User: The target is a bacterial protein of the CheY subfamily: MYKVLVAEDSTVDAKYIESILKEGEYNIIFAKDGEETENLLKNENFDLIILDVVMPKKNGFQICREIKKNDKTKNIPVILVTSKKEEADKFWGKMQGADEYITKPFEPIDLLVAIKKCLKK

The starting antibody Fv, numbered sequentially along each chain, is: VH: QVQLQQSGPRLVRPSQTLSLTCAISGDSLTSEGALWSWIRQSPSRGLEWLGRTYFVSKFVNDYAVSVKSRITVNPDTSRNQFTLQLNSVTPEDTALYYCARQYFSQEDGGLNFDYWGQGTLVTVSS VL: QSALTQPASVSGSPGQSITISCTGTSSDIGGYNDVSWYQQHPDKAPKVLLYEVSRRASGVSSRFSGSKSGNTASLTISGLQAEDQADYHCSSLGDNFLMVFGGGTKLTVL

Structure prediction before any mutation:
């Protein structure tokens, strides 16, 4: 059972991600903004982080970079999921240390493949 | 060692196009983690970032809002150089122009302007 | 048009510590950790001192240190020396990955 943080401010998108992961063995914790995301990362341990770039209070690029620089969290895979789909956005996501980058809208298989890549040994 | 060598005219008439070239040695326009910028400096405004070009799967350009309607940055991989074109110049475009490399370290993720050209003072005057 | 606010000038005596502030908004310093400091001597191009708020560039003395709180970044120079007399510029990554600079601070060593 993998513990997964899903940081997403859209209720519709959060439920979509939840529906995709229901068929797997995942324990999902949700955050609705950057501040809640940071608090959860301080107080709990996760096996995977699915992170929207565009969120209130603190953007996902900055959060991803902080995750990858902290010795306790830097090895946790981060999947960025976002409506920002320009080549520049993908470049900047990669430079922040993101393990995978998925643009909205996406198919369930796109997320499931990214998760499998992040969790394999 | 990375070196940036600038060239171009130092006097431009109002309404014309300012054009400067930055030649790169010791690195490549397509290097991963490198972005190639133009920055200008004047006594009244200090340093002002104008725009950049960088390679992902193709060249991408980002431009400052203040000049976006007038600026083009053109990469030339065959000569390993990039140019600034600023259209419809006015005396307010008089400044010391620099090209600079922004480097985005893959090890620590930090971004900074680590190599600068020698600077070209461009005067816009009638 | 600077988006970041720096004091126009600061001064200090040899051996003292001084701090230069750089204030922006949540769209730049407050939202991103790509904050850099540059030293510029007369008639020379700027030279990077710090990046990512507090990381020293190669060859930069440990007398230079940086920090950030909220929308304000700070450069501190300890053990002030005559050769530290220069202009100091801050920069930050902003929204849409655009760069912004401060207006610059002239440091005078008395």
């Amino acid at each position: 059972m993998y513990k997964v943080l899903v940081a997403e401010d859209s209720t519709v998108d959060a439920k979509y991600i939840e529906s995709i992961l229901k068929e797997g063995e995942y324990n999902i914790i949700f955050a609705k903004d950057g501040e809640e995301t940071e608090n959860l990362l301080k107080n709990e341990n996760f096996d995977l982080i699915i992170l929207d770039v565009v969120m209130p209070k603190k953007n996902g690029f900055q959060i991803c970079r902080e995750i990858k620089k902290n010795d306790k969290t830097k090895n946790i895979p981060v999947i960025l999921v976002t409506s920002k789909k320009e080549e520049a956005d993908k470049f900047w996501g990669k430079m922040q240390g993101a393990d995978e980058y998925i643009t909205k809208p996406f198919e369930p298989i796109d997320l499931l493949v990214a998760i499998k890549k992040c969790l394999k040994k | 060692q990375v070196q940036l060598q600038q060239s171009g005219p130092r006097l431009v008439r109002p309404s014309q196009t300012l054009s400067l070239t930055c030649a790169i040695s010791g690195d490549s326009l397509t290097s991963e983690g490198a972005l190639w910028s133009w920055i200008r400096q004047s006594p009244s405004r200090g340093l002002e970032w104008l725009g950049r070009t960088y390679f992902v799967s193709k060249f991408v350009n980002d431009y400052a809002v203040s000049v976006k309607s007038r600026i083009t940055v053109n990469p030339d991989t065959s000569r390993n150089q990039f140019t600034l074109q600023l259209n419809s110049v006015t005396p307010e475009d008089t400044a010391l122009y620099y090209c600079a490399r922004q480097y985005f370290s893959q090890e620590d993720g930090g971004l900074n302007f680590d190599y600068w050209g020698q600077g070209t003072l461009v005067t816009v005057s009638s | 048009q600077s988006a970041l606010t720096q004091p126009a000038s600061v001064s200090g005596s040899p051996g003292q510590s001084i701090t230069i502030s750089c204030t922006g908004t949540s769209s730049d310093i407050g939202g991103y950790n790509d904050v850099s400091w540059y030293q510029q001597h007369p008639d020379k191009a700027p030279k990077v001192l710090l990046y990512e708020v507090s990381r020293r560039a190669s060859g930069v003395s440990s007398r230079f240190s940086g920090s950030k709180s909220g929308n304000t970044a700070s450069l501190t120079i300890s053990g002030l020396q005559a050769e530290d007399q220069a202009d100091y510029h801050c920069s930050s990554l902003g929204d849409n990955f655009l760069m912004v600079f401060g207006g610059g601070t002239k440091l005078t060593v008395l």

All structures and binding outcomes here are computed predictions, not measurements. What does VH Y54I+V60R do?

Advisor: It gives a predicted loss against the starting design, our template. In CDR-H2, VH Tyr54 rests on target Phe91 and hydrogen-bonds to target Trp92, while VH Val60 touches target Ala88. The mutant cannot be placed reliably on the target, and either change could be responsible.

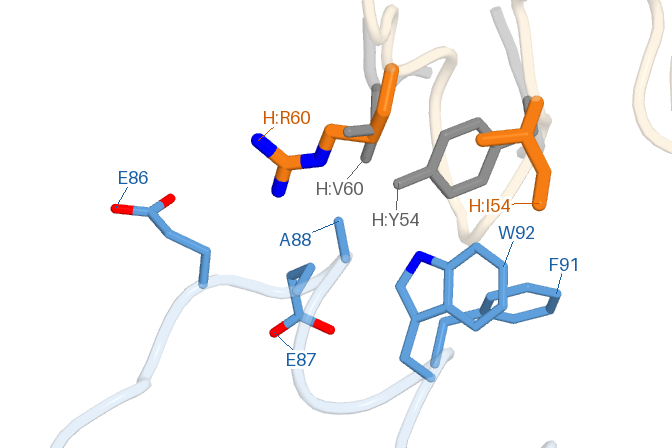
VH Y54I+V60R, with old side chains gray, new ones orange, and target Glu87, Ala88, Phe91 and Trp92 blue. These views use one predicted model apiece and draw its polar contacts as dashes; the text follows the consensus of the predictions, so the two can differ.

User: What about VH V56N?

Advisor: Predicted affinity decreases. VH Val56 lies against target Phe91, and with asparagine no dependable complex emerges. A polar amide probably suits that aromatic ring less well than valine's methyl groups do.

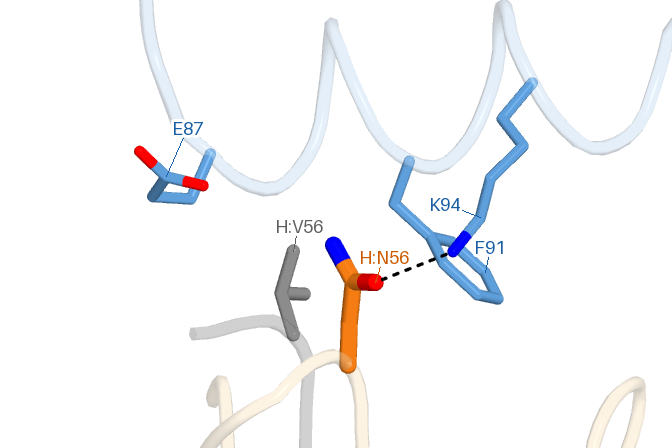
VH V56N beside target Glu87, Phe91 and Lys94.

User: And VH F104L, in CDR-H3?

Advisor: This mutant scores below the template. VH Phe104 contacts target Trp92 and Met95. Leucine is also hydrophobic, so shape may matter, but the mutant's placement is too uncertain to show why.

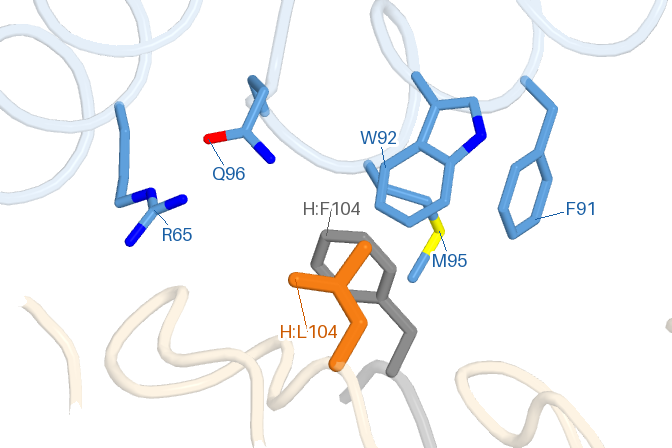
VH F104L among target Arg65, Phe91, Trp92, Met95 and Gln96.

User: How does VL D34K fare?

Advisor: It scores about level with the template, which stays. In CDR-L1, VL Asp34's salt bridge to target Arg65 gives way to two neighbouring positive charges. That arginine also loses its salt bridge with VL Glu52 and a backbone hydrogen bond with VH Gly109. VL Arg55 no longer sits near the like-charged target Lys69, but the contacts do not really explain the tolerance.

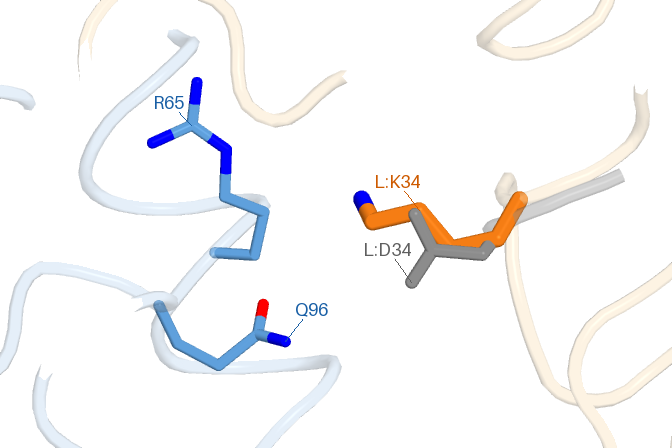
VL D34K near target Arg65 and Gln96.

User: What happens with VH F104K?

Advisor: Predicted affinity is essentially unchanged, and the template keeps phenylalanine. Lysine retains the contact with target Met95, loses target Trp92 and approaches the positive target Arg65. Elsewhere, VH Val56 reaches target Glu87 and VL Arg55 parts from target Lys69, which may compensate.

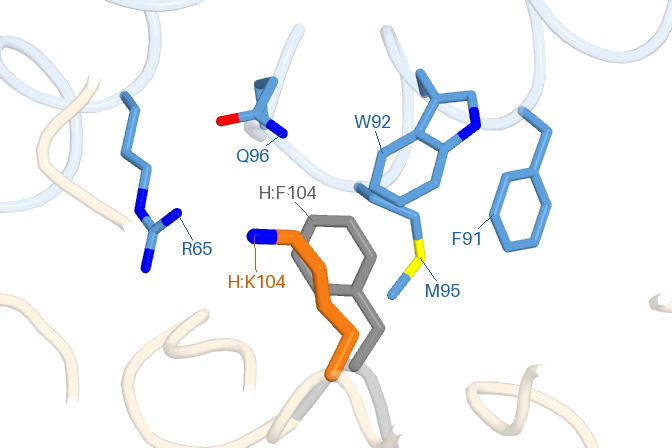
VH F104K with target Arg65, Trp92 and Met95.

User: And VH Y54S + VL E52Y?

Advisor: The pair brings a predicted loss. Serine removes the ring that meets target Phe91 and Trp92. In CDR-L2, tyrosine removes the charge that pairs VL Glu52 with target Arg65 and Lys69. No reliable arrangement is found, and the two effects cannot be separated.

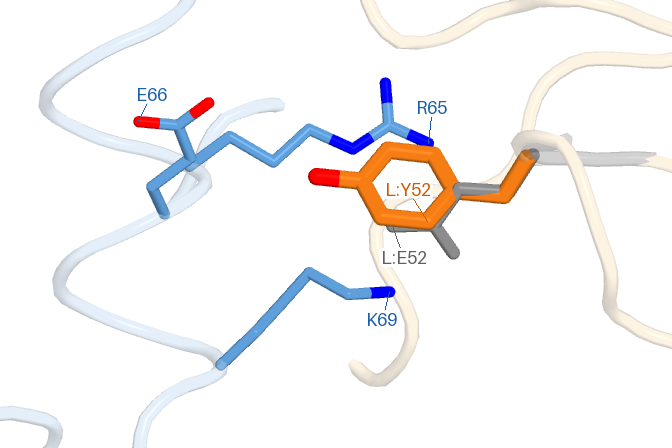
VL E52Y, laid onto the template's pose, near target Arg65, Glu66 and Lys69.

User: What does VH R52S + VL E52R do?

Advisor: It scores below the template. VH Arg52 normally leans on target Trp92, which serine may be too short to reach, and arginine at VL 52 would face the positive target Arg65 and Lys69. Both are plausible costs, though the modelled complex is too uncertain to confirm either.

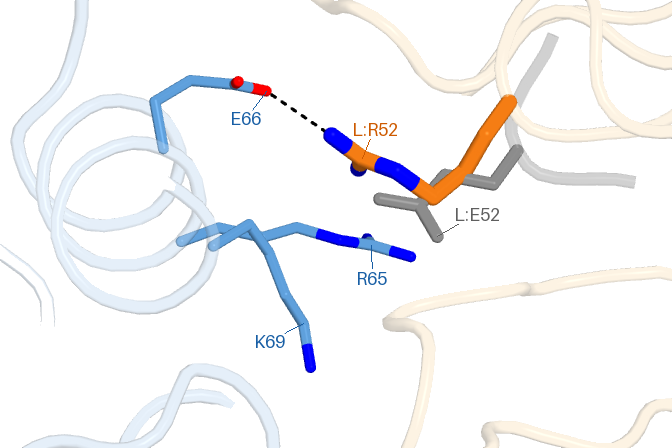
VL E52R beside target Arg65, Glu66 and Lys69.

User: How about VL N33D+D34Y?

Advisor: Predicted affinity increases, and this mutant becomes the template. VL 33 trades a hydrogen bond to target Glu66 for a salt bridge to target Arg65. VL 34 gives up its own salt bridge and lays a ring against that arginine, which loses its hydrogen bond with VH Gly109. Offering the arginine both a charge partner and a flat surface may explain the result, but neither change is tested alone.

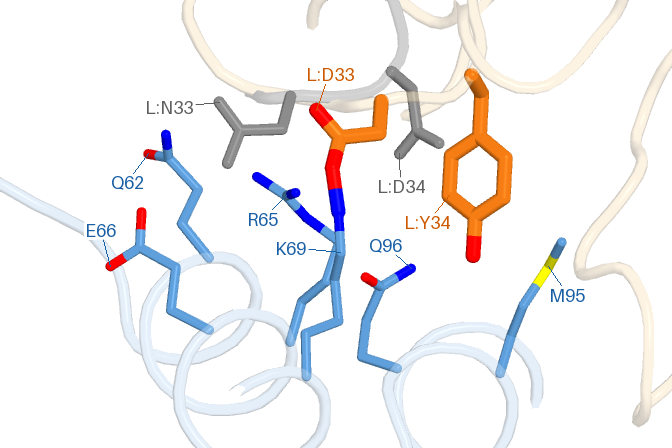
VL N33D+D34Y with target Gln62, Arg65, Glu66 and Gln96.

User: What about VH K58H+L111W?

Advisor: This is a predicted loss. VH His58 reaches target Glu87, where lysine had no lasting contact. VH Trp111 keeps leucine's contact with target Trp92 but drops target Met95. VH Tyr54 shifts its packing from target Phe91 to Trp92, and VH Phe104 picks up target Arg65 and Trp92. The added bulk may disturb the hydrophobic fit, although the histidine could also contribute.

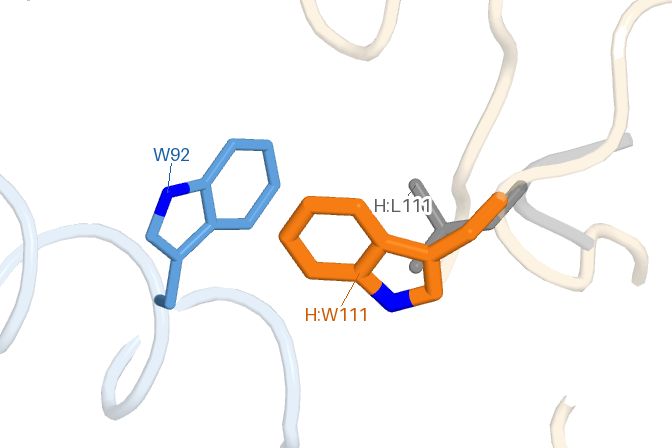
VH L111W at target Trp92, with the old binder laid onto the new pose.

User: And VL Y32W?

Advisor: It produces a large predicted gain and is carried forward. In the preceding template, VL Tyr32 has no consistent contact. Tryptophan reaches target Phe61, Gln62, Arg65 and Gln96. Its larger ring system apparently spans a surface between two helices that tyrosine leaves uncovered.

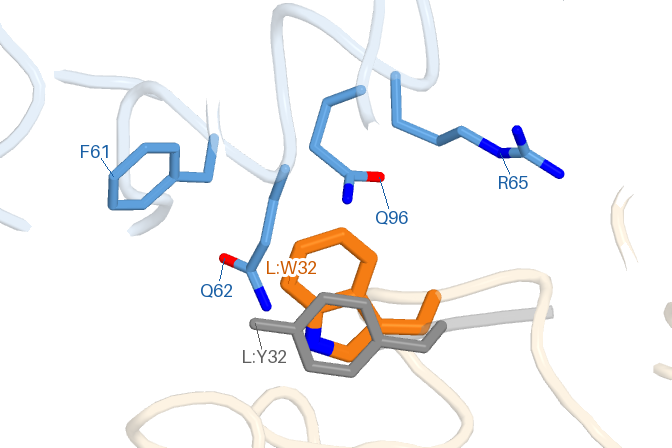
VL Y32W among target Phe61, Gln62, Arg65 and Gln96.

User: What happens with VH F104G?

Advisor: The mutant scores above the template and replaces it. VH Phe104 rested on target Met95, which glycine only grazes, while VH Gln106 now meets target Gly97. Removing the ring may let CDR-H3 settle differently.

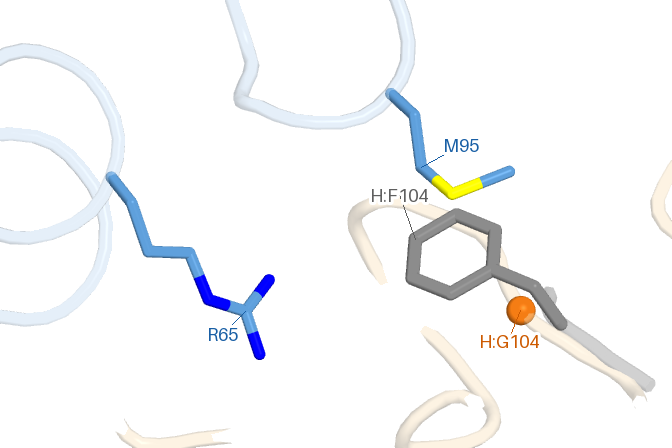
VH F104G near target Arg65 and Met95.

User: How does VH G104V compare?

Advisor: There is no clear predicted gain or loss, so glycine stays. Valine contacts target Phe91, Trp92 and Met95, and VH Glu32 gains a salt bridge to target Lys94. However, VH Leu111 loses target Met95, so the new packing may partly just replace the old.

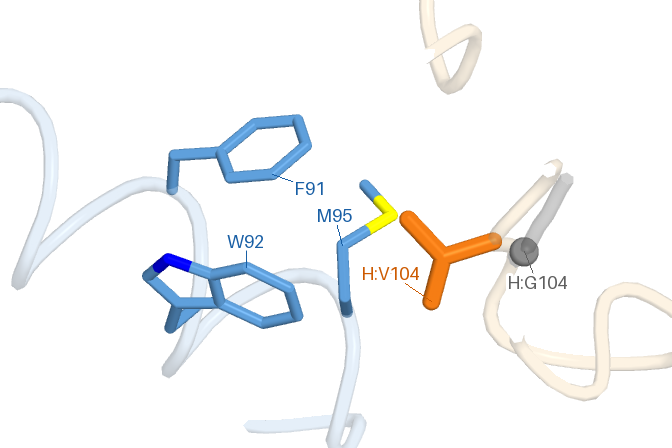
VH G104V beside target Phe91, Trp92 and Met95.

User: What about VL Y34H?

Advisor: Predicted affinity decreases. In this template, VL Tyr34 both lies against and hydrogen-bonds to target Arg65 and Gln96. Histidine keeps only the packing with the arginine and the hydrogen bond to the glutamine, perhaps because it is shorter.

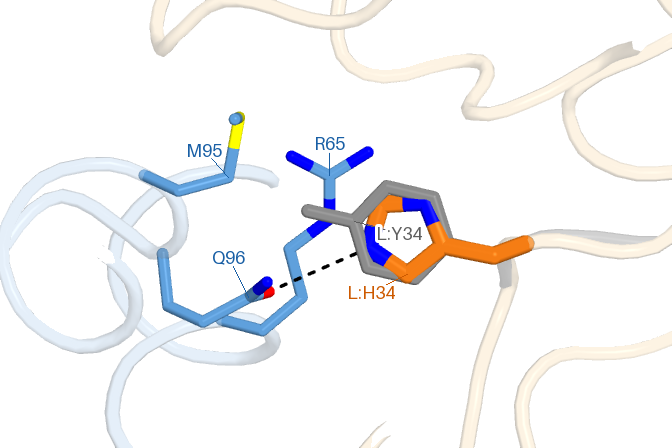
VL Y34H with target Arg65, Met95 and Gln96.

User: And VL Y34L?

Advisor: Leucine also scores below the template. It still touches target Arg65, but the hydrogen bonds and the contact with target Gln96 disappear, and VH Leu111 leaves target Met95. Hydrophobic bulk alone seems a poor substitute for a ring carrying a hydroxyl.

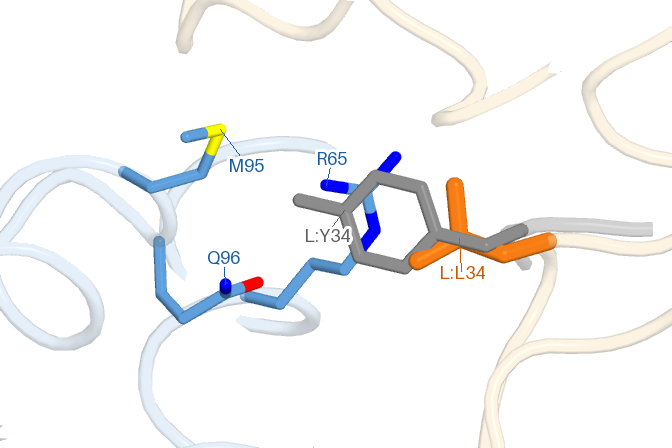
VL Y34L with target Arg65, Met95 and Gln96.

User: What does VL G31N do?

Advisor: The result is a predicted loss. VL Gly31 only brushes target Gln62 and Glu66, whereas asparagine sits against that glutamine. VH Glu32, Leu35 and Ser57 gain contacts with target Lys94, Phe91 and Glu87, respectively, while VH Tyr54 loses its packing against target Trp92. These contacts do not explain the loss; CDR-L1 may prefer glycine's backbone freedom.

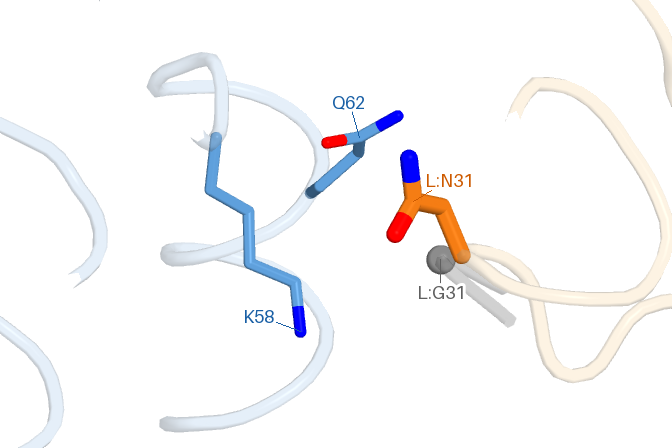
VL G31N near target Lys58 and Gln62.

User: How about VH R52L + VL W32Y?

Advisor: Predicted affinity decreases sharply. The changes remove the arginine lying on target Trp92 and the tryptophan spanning target Phe61, Gln62, Arg65 and Gln96, leaving no trustworthy pose. The earlier VL Y32W result suggests that reversing it is costly, but the share due to VH R52L is unknown.

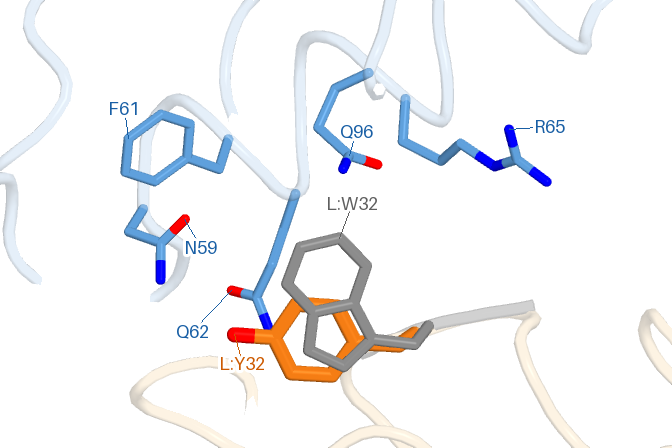
VL W32Y, laid onto the template's pose, near target Phe61, Gln62, Arg65 and Gln96.

User: Which design ranks highest overall?

Advisor: The template carrying VH F104G and VL Y32W+N33D+D34Y. It scores far above the start and has a confidently predicted interface. Its sequence is: VH: QVQLQQSGPRLVRPSQTLSLTCAISGDSLTSEGALWSWIRQSPSRGLEWLGRTYFVSKFVNDYAVSVKSRITVNPDTSRNQFTLQLNSVTPEDTALYYCARQYGSQEDGGLNFDYWGQGTLVTVSS VL: QSALTQPASVSGSPGQSITISCTGTSSDIGGWDYVSWYQQHPDKAPKVLLYEVSRRASGVSSRFSGSKSGNTASLTISGLQAEDQADYHCSSLGDNFLMVFGGGTKLTVL

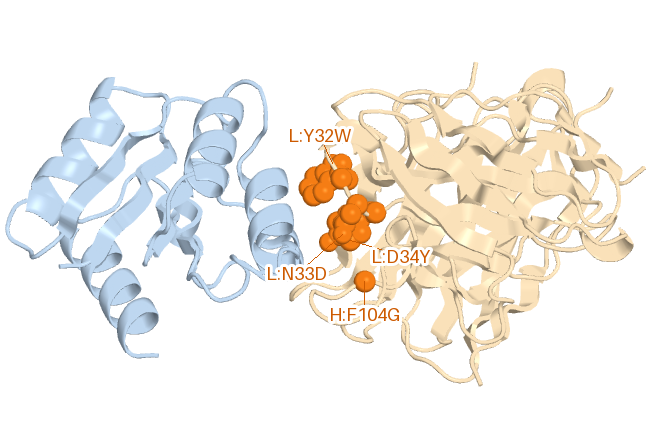
The whole final complex, with the target pale blue, the binder pale orange and side chains differing from the start as orange spheres.

User: What does this target want from a binder?

Advisor: The predictions favor covering two neighbouring helical patches. Around target Phe61, Arg65 and Gln96, they favor tryptophan at VL 32, the clearest single gain, and tyrosine at VL 34 for both packing and hydrogen bonds. Acidic side chains complete this patch: VL Asp33 pairs with target Arg65, and VL Glu52 with target Arg65 and Lys69, though neither is tested alone.

Around target Ala88, Phe91, Trp92 and Met95, they favor aromatic and aliphatic surfaces. VH Tyr54, Val56, Val60 and Leu111 supply these, along with the long side chain of VH Arg52. Of those, only VH Val56 is changed alone, while VH Leu35 and VL Phe97 also contact the patch but go untested. At VH 104, glycine or valine is preferred once the VL changes are present.

The predictions argue against asparagine at VH 56 or VL 31, histidine or leucine at VL 34, and leucine at VH 104, at least in the starting design. They also caution against adding contacts for their own sake, since mutants that touch more of the target can score the same or lower.